Researcher: A glutamate on one of its helices marks this site on the target, an acyl-CoA thioester hydrolase from Thermoactinomycetaceae. The binder is a nanobody, numbered sequentially along its chain, as is the target.

Target sequence: MPLVTTLQVRFNECDALGHVNNAVYYTYMETARTELFRMLDPDLDINNWKLIVASTSCEYKAQASFAQWLRITTEIERIGNSSFTVLHRITDRDSGKLIAVGRAVLVHFDYREQRSRPLTPEMRRTLETLLTSAEE

Starting nanobody: QVQLVESGGGLVRTGGSLRLSCAASGSTYRIYSFKWYRQAPGLQREWIATIISEWITIYASSVEGRFTGSRENEETVYLYLNNLEPEDTAVYYCEVILEGVSEDYWGQGTQVTVSS

A model of the two together, with the target as the first chain:
């Protein structure tokens, strides 16, 4: 069952043609992950922050414009031993038109030892509540 | 130091709507976000929405599409409850998350009762 973020495109997020700059989509997706991070680490202790973003990607399907309302779903596509893949779908809130599809790979990481760690049982339970059942 | 007042609860019939509000005062720190929770009798408190700005809201799947959050200004948010069902009966709570401090502040809640 996905988390859902709604946001409205702001003027300073657009280029001179009135379309959202491609790089801004990564900011939208990062914002959409905020509650997921709080679910995985309720205290959000930056001194013990345990997730690292290993990669992000975005496929652009249509343009978004100033003042447009966007709907961003956040789901888990895959759960590995030490990592998981977050899937974002960005649509026009009103029409449902697909705007972009993005992914982020996050890794449970020990910064002191500079190595990955297995996902904890608690993390796995949380991620499983958001797992997508299909990729159609 | 921060005072939170939730309001707007009440008794409505199935299919009805309500607007809840949360007003914060007395904060010397900027408010990063407002979070809405609810607690039905005998159940654990459930997170339902996080309102970050007038343009950005994050929803739990249980309320998505029926509930809408909005932030009027730095100190006030609303939660619009639409198409209410008896299962939405709960005390609704607001929490503020302040920038740069670890303390979170809670209101006393507002009762929403949905009758069949």
């Amino acid at each position: 069952m996905p988390l859902v973020t709604t946001l409205q495109v702001r003027f300073n997020e657009c280029d001179a043609l009135g379309h959202v700059n491609n790089a801004v989509y990564y900011t939208y997706m990062e914002t959409a992950r905020t509650e997921l991070f709080r679910m995985l680490d309720p205290d959000l202790d930056i001194n013990n922050w345990k997730l690292i973003v290993a990669s992000t990607s975005c496929e652009y399907k249509a343009q978004a414009s100033f003042a447009q309302w966007l709907r961003i779903t956040t789901e888990i596509e895959r759960i590995g031993n030490s990592s998981f893949t977050v899937l974002h779908r960005i649509t026009d809130r009103d029409s449902g038109k697909l705007i972009a599809v993005g992914r982020a790979v996050l890794v449970h990481f020990d910064y002191r030892e500079q190595r990955s760690r297995p996902l904890t049982p608690e993390m796995r339970r949380t991620l499983e509540t958001l797992l997508t059942s299909a990729e159609e | 130091q921060v005072q939170l007042v939730e309001s707007g609860g009440g008794l409505v019939r199935t299919g009805g709507s309500l607007r809840l509000s949360c007003a914060a005062s007395g904060s010397t720190y900027r408010i990063y976000s407002f979070k809405w929770y609810r607690q039905a009798p005998g159940l654990q408190r459930e997170w339902i929405a996080t309102i970050i700005s007038e343009w950005i809201t994050i929803y739990a799947s249980s309320v998505e599409g029926r509930f809408t959050g909005s932030r009027e200004n730095e100190e006030t948010v609303y939660l619009y409850l639409n198409n209410l069902e008896p299962e939405d009966t709960a005390v609704y709570y607001c929490e503020v998350i302040l920038e740069g401090v670890s303390e979170d502040y809670w209101g006393q809640g507002t009762q929403v009762t949905v009758s069949s």

Modeller: All the structures and outcomes here are computed, not measured. That glutamate, target Glu35, forms a salt bridge with binder Lys35, hydrogen-bonds to binder Thr50, and lies against binder Trp47 and Ile58. The nanobody's CDR2 runs along a target strand, with Trp55, Thr57 and Tyr59 pairing backbone to backbone with target Gln8, Thr6 and Val4. Each trial edits the parent sequence, meaning the best design so far.

Researcher: Quick check on D104S: predicted gain, loss or wash?

Modeller: A gain. Neither Asp104 nor the serine replacing it in CDR3 keeps a steady contact with the target, so the contacts don't explain why removing this charge helps. D104S joins the parent sequence.

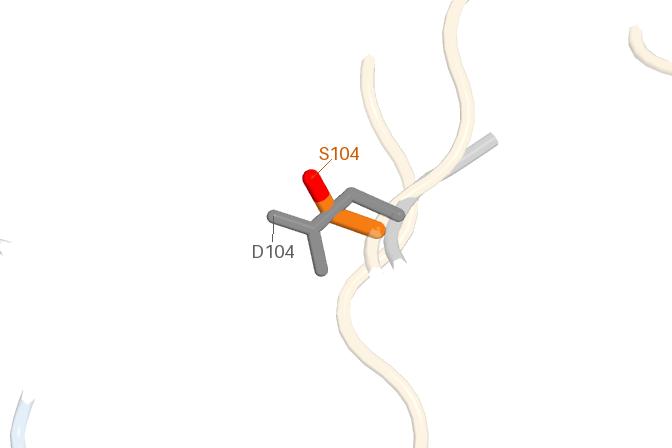
D104S, with no target residue near enough to draw; in the close-ups, old side chains are gray, new ones orange and target residues blue. In every panel, a dashed line is a polar contact in that particular model; only those that persist from model to model count as bonds in the text.

Researcher: Would an I97F variant lose grip on the target?

Modeller: Yes, its predicted grip loosens. Ile97 in CDR3 only grazes target Arg38, and phenylalanine does the same. The larger ring gains no contact, but the reason for the loss is unclear. Ile97 stays.

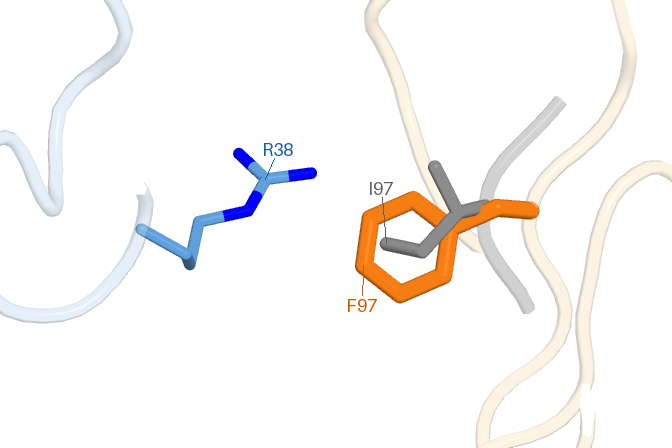
I97F with target Arg38.

Researcher: Any binding benefit from I52R, I56L and T57V together?

Modeller: None. They are a large predicted liability, with no reliable placement on the target. In the parent's CDR2, Ile52 brushes target Thr31, Ile56 rests against Leu7 and Thr31, and Thr57 pairs with the Thr6 backbone. A new charge and two altered side chains arrive together, so this trial can't assign blame. None is kept.

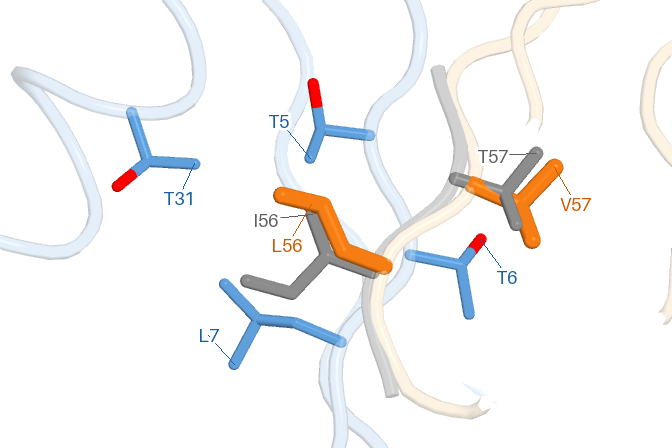
I56L and T57V with target Thr5, Thr6, Leu7 and Thr31.

Researcher: Do W55F, I56D and I58L weaken or strengthen binding?

Modeller: They weaken predicted binding sharply, leaving the binding position uncertain. In the parent, Trp55 lies against target Gln8 and Arg10, and Ile58 against Thr5 and Glu35. Aspartate at 56 would put a charge beside the target's nonpolar Leu7, which is plausibly costly, though the other edits may contribute. The parent sequence stands.

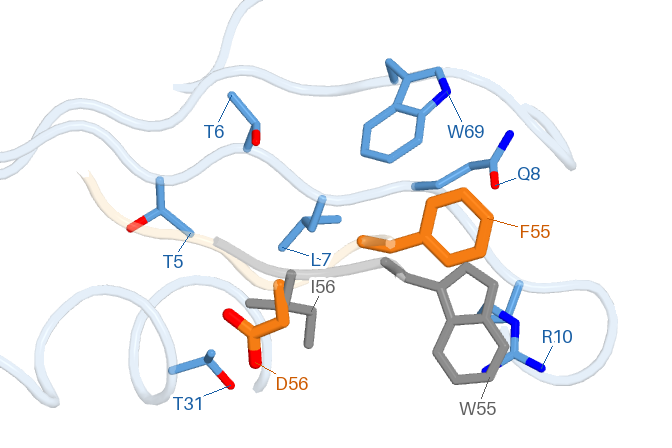
W55F and I56D, laid onto the parent's pose, with target residues including Leu7, Gln8, Arg10 and Thr31.

Researcher: Is Y59F alone a gain, a loss or a wash?

Modeller: A large predicted loss, with no dependable pose. Binder Tyr59 bonds to target Val4 through its backbone, which phenylalanine could also do. The edit removes only the hydroxyl, so that group seems to matter in a way the contacts don't reveal. Tyr59 stays.

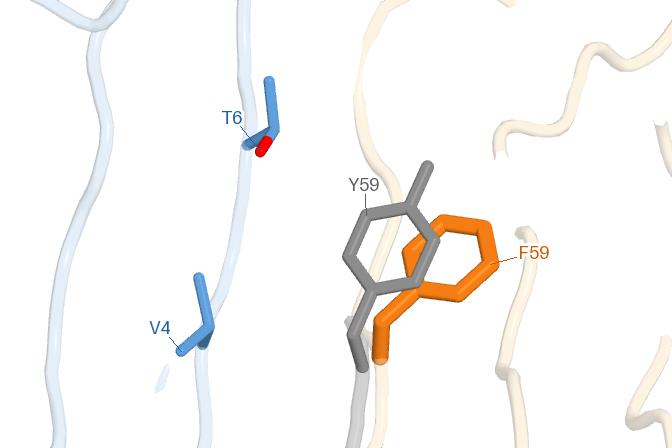
Y59F with target Val4 and Thr6.

Researcher: Would T57M loosen the nanobody's grip?

Modeller: No, the predicted grip stays about the same. Met57 keeps the backbone hydrogen bond to target Thr6, and its longer, nonpolar side chain reaches target Trp69. That extra packing brings no clear advantage, so the parent keeps Thr57.

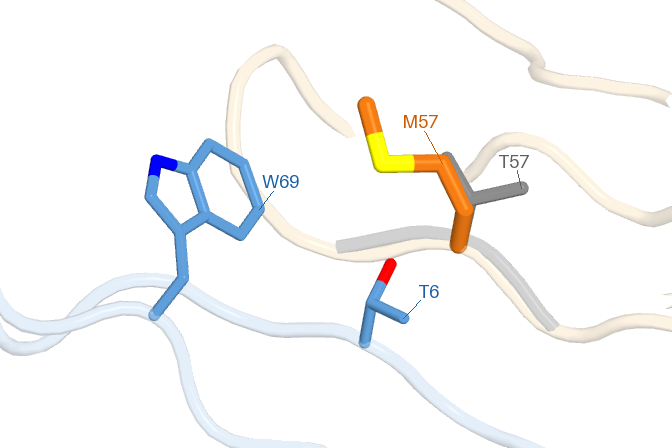
T57M with target Thr6 and Trp69.

Researcher: Is there any benefit from Y59M?

Modeller: None, it's a severe predicted liability. Where Tyr59 pairs with target Val4, the methionine variant finds no convincing fit. With phenylalanine also faring badly, a merely hydrophobic side chain appears insufficient here. The edit is dropped.

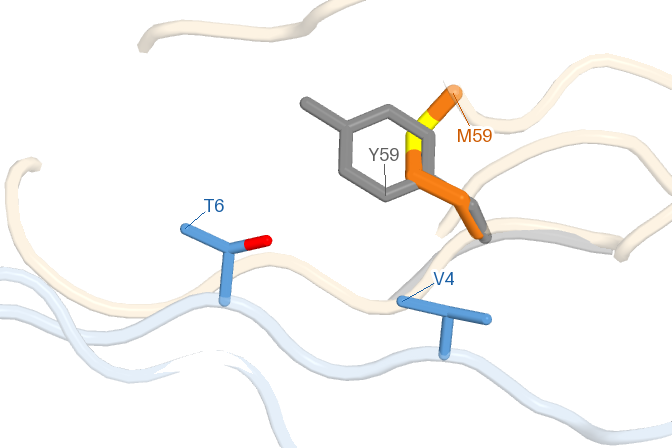
Y59M with target Val4 and Thr6.

Researcher: Do I56L, I58L and Y59F together strengthen or weaken binding?

Modeller: They greatly weaken it in the prediction, and no trustworthy pose emerges. The parent's two isoleucines cover target Leu7, Thr31, Thr5 and Glu35, while Tyr59 pairs with Val4. Y59F is already damaging alone, so this says little about the leucines. All three are discarded.

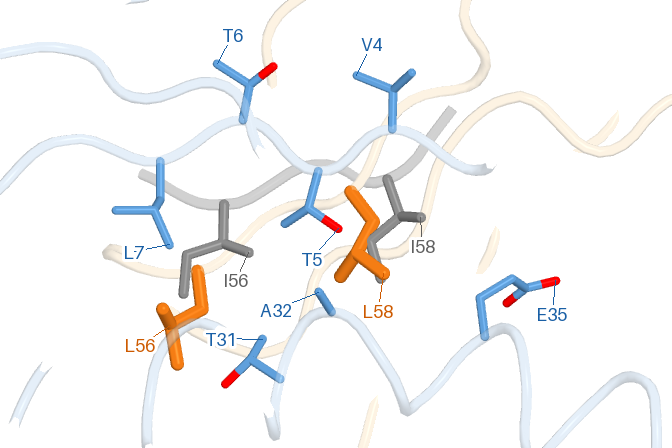
I58L and I56L with target residues including Thr5, Leu7, Thr31 and Glu35.

Researcher: What about T57K: gain, loss or wash?

Modeller: A heavy predicted loss. The parent pairs with target Thr6 here, but the lysine variant can't be placed with confidence. Since methionine is tolerated, length alone is an unlikely cause, and the positive charge may be what this spot rejects. Thr57 remains.

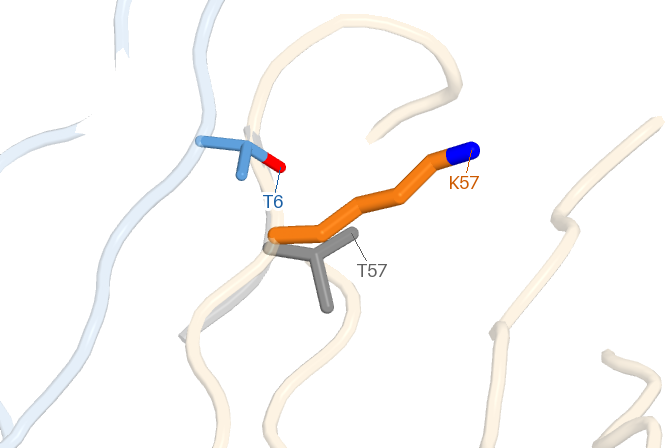
T57K with target Thr6.

Researcher: If I58T were made, would it lose grip?

Modeller: Yes, the modelled grip loosens greatly. Binder Thr58 gains a hydrogen bond to target Thr5 but gives up isoleucine's packing against Thr5 and Glu35. Binder Lys35 also no longer sits near the like charge of target Arg38, yet that doesn't rescue the design. Nonpolar bulk here seems worth more than the new polar bond, and Ile58 stays.

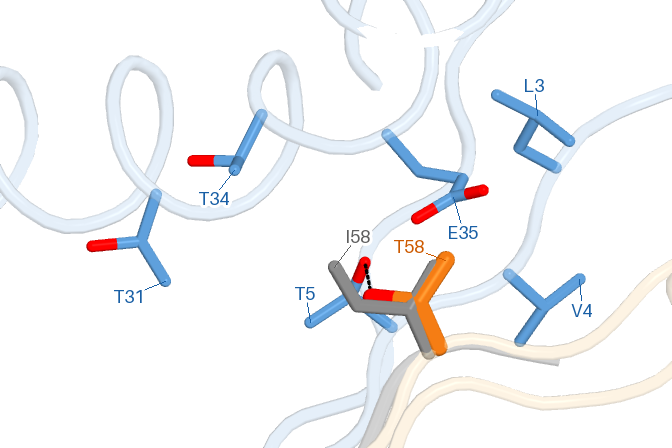
I58T with target residues including Thr5, Thr31, Thr34 and Glu35.

Researcher: Do T50G, Y59L and I97N bring any benefit?

Modeller: No, they carry a large predicted cost and leave the pose unresolved. Glycine removes the Thr50 side chain that meets target Glu35, leucine replaces the sensitive Tyr59 opposite Val4, and asparagine alters a marginal contact with Arg38. Their effects can't be separated, and none is carried forward.

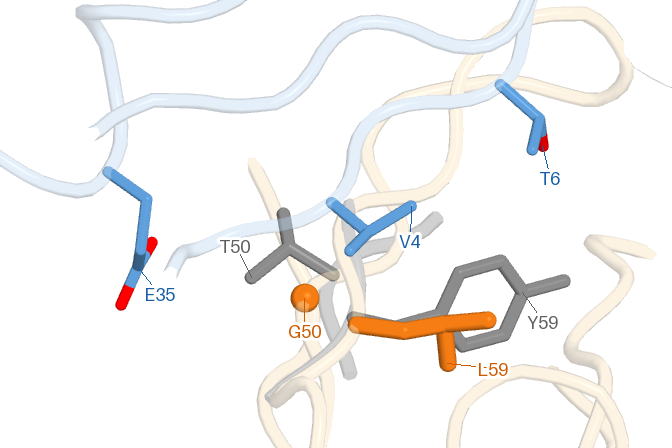
Y59L and T50G with target Val4, Thr6 and Glu35.

Researcher: Do K35E, T50K and T57Q weaken or strengthen binding?

Modeller: Predicted binding is far weaker, without a credible pose. K35E, in CDR1, turns the salt-bridge partner of target Glu35 into a like charge. A lysine at binder position 50 might in principle compensate, but it costs the threonine's hydrogen bond, and position 57 changes opposite target Thr6 too. Repulsion is a reasonable but unisolated suspect. The parent is unchanged.

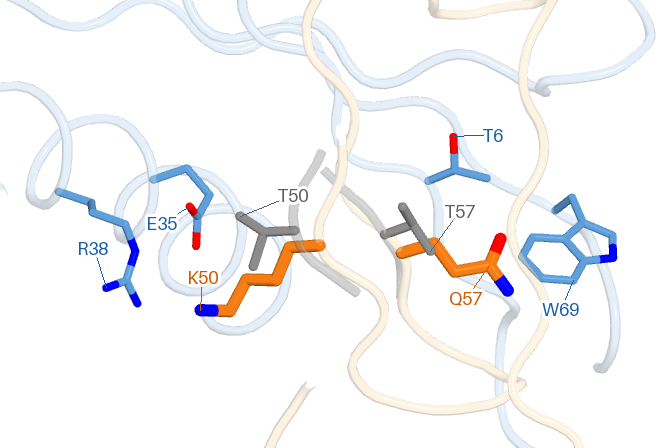
T57Q and T50K with target Thr6, Glu35, Arg38 and Trp69.

Researcher: Are K35Y, E54I and I56Q a gain, a loss or a wash?

Modeller: A large predicted loss, with no well-defined placement. Tyrosine can't form the salt bridge to target Glu35, and glutamine brings a polar group to the packing against Leu7 and Thr31. Binder Glu54 only skims target Trp69 in the parent. No single edit can be blamed, and none is kept.

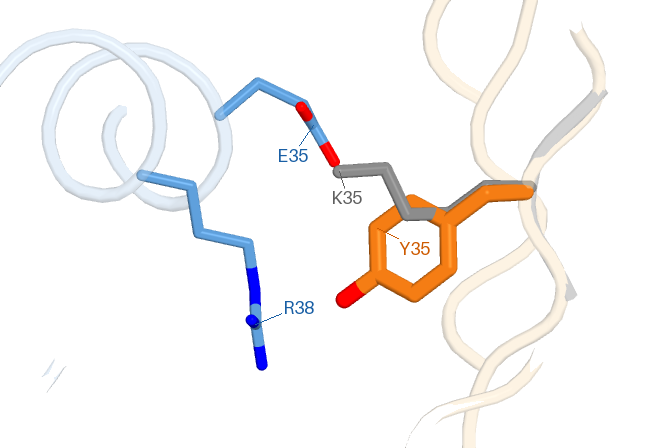
K35Y, laid onto the parent's pose, with target Glu35 and Arg38.

Researcher: Would I56L on its own lose grip?

Modeller: Yes, the predicted grip is far looser, and the pose becomes unreliable. Leucine matches isoleucine in size but branches one carbon farther out. The fit against target Leu7 and Thr31 may depend on isoleucine's shape, or on its preference for strand conformations. This edit could by itself account for the earlier combinations containing it. Ile56 stays.

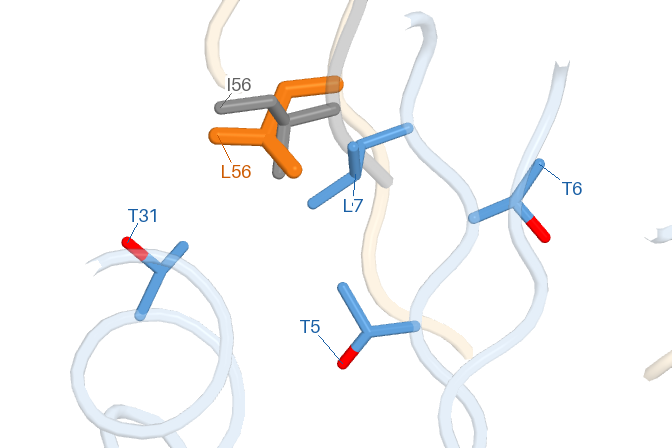
I56L with target Thr5, Thr6, Leu7 and Thr31.

Researcher: Any benefit from I52L, W55R and V101T?

Modeller: Yes, a predicted benefit. Binder Arg55 preserves tryptophan's backbone pairing with target Gln8 and its packing on Gln8 and Arg10. It adds a side-chain hydrogen bond to the Gln8 backbone and a salt bridge to target Glu13, despite the like charge of nearby Arg10. Leu52 still just brushes target Thr31, and position 101 in CDR3 has no steady contact before or after. The contacts point to arginine, but no variant isolates it. All three edits enter the parent sequence.

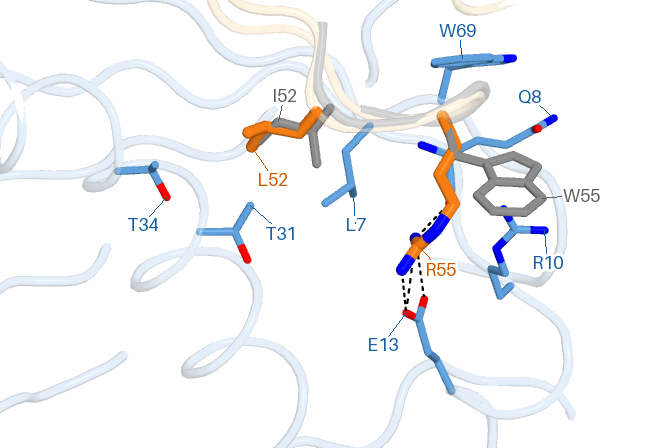
W55R and I52L with target residues including Gln8, Arg10, Glu13 and Thr31.

Researcher: Which design is best overall?

Modeller: The one carrying I52L, W55R, V101T and D104S. It is predicted to be far better than the start, with moderate confidence in its interface.

Final nanobody: QVQLVESGGGLVRTGGSLRLSCAASGSTYRIYSFKWYRQAPGLQREWIATILSERITIYASSVEGRFTGSRENEETVYLYLNNLEPEDTAVYYCEVILEGTSESYWGQGTQVTVSS

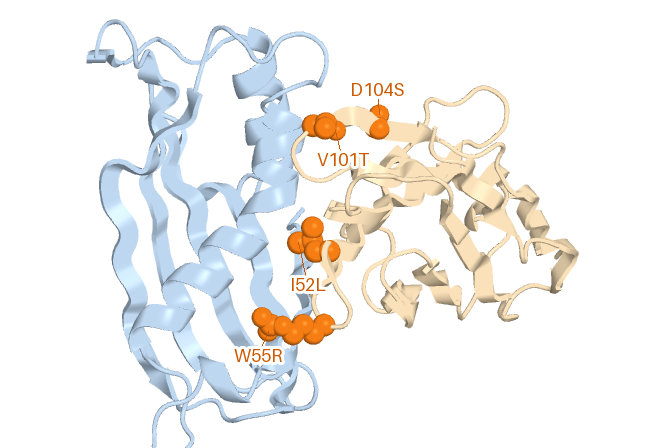
The final complex, with the target pale blue, the binder pale orange and side chains that differ from the start as orange spheres.

Researcher: What does this target want from a binder?

Modeller: The predictions favor a CDR2 that pairs with the target strand at Val4, Thr6 and Gln8. On the binder, they favor isoleucine at 56 and 58 for packing, tyrosine at 59, and threonine or methionine at 57. Arginine at 55, reaching target Glu13, is promising but supported only in combination.

The best model also keeps binder Lys35, Thr50 and Trp47 around target Glu35, with framework Ser61 against target Met1 and Pro2, and Glu64 bridging to target Arg71. None of these is tested alone. CDR3 makes little contact, though serine is favored over aspartate at 104.

The predictions argue against leucine at 56, lysine at 57, threonine at 58, phenylalanine or methionine at 59, and, less strongly, phenylalanine at 97. Along this strand, even a conservative edit can be costly.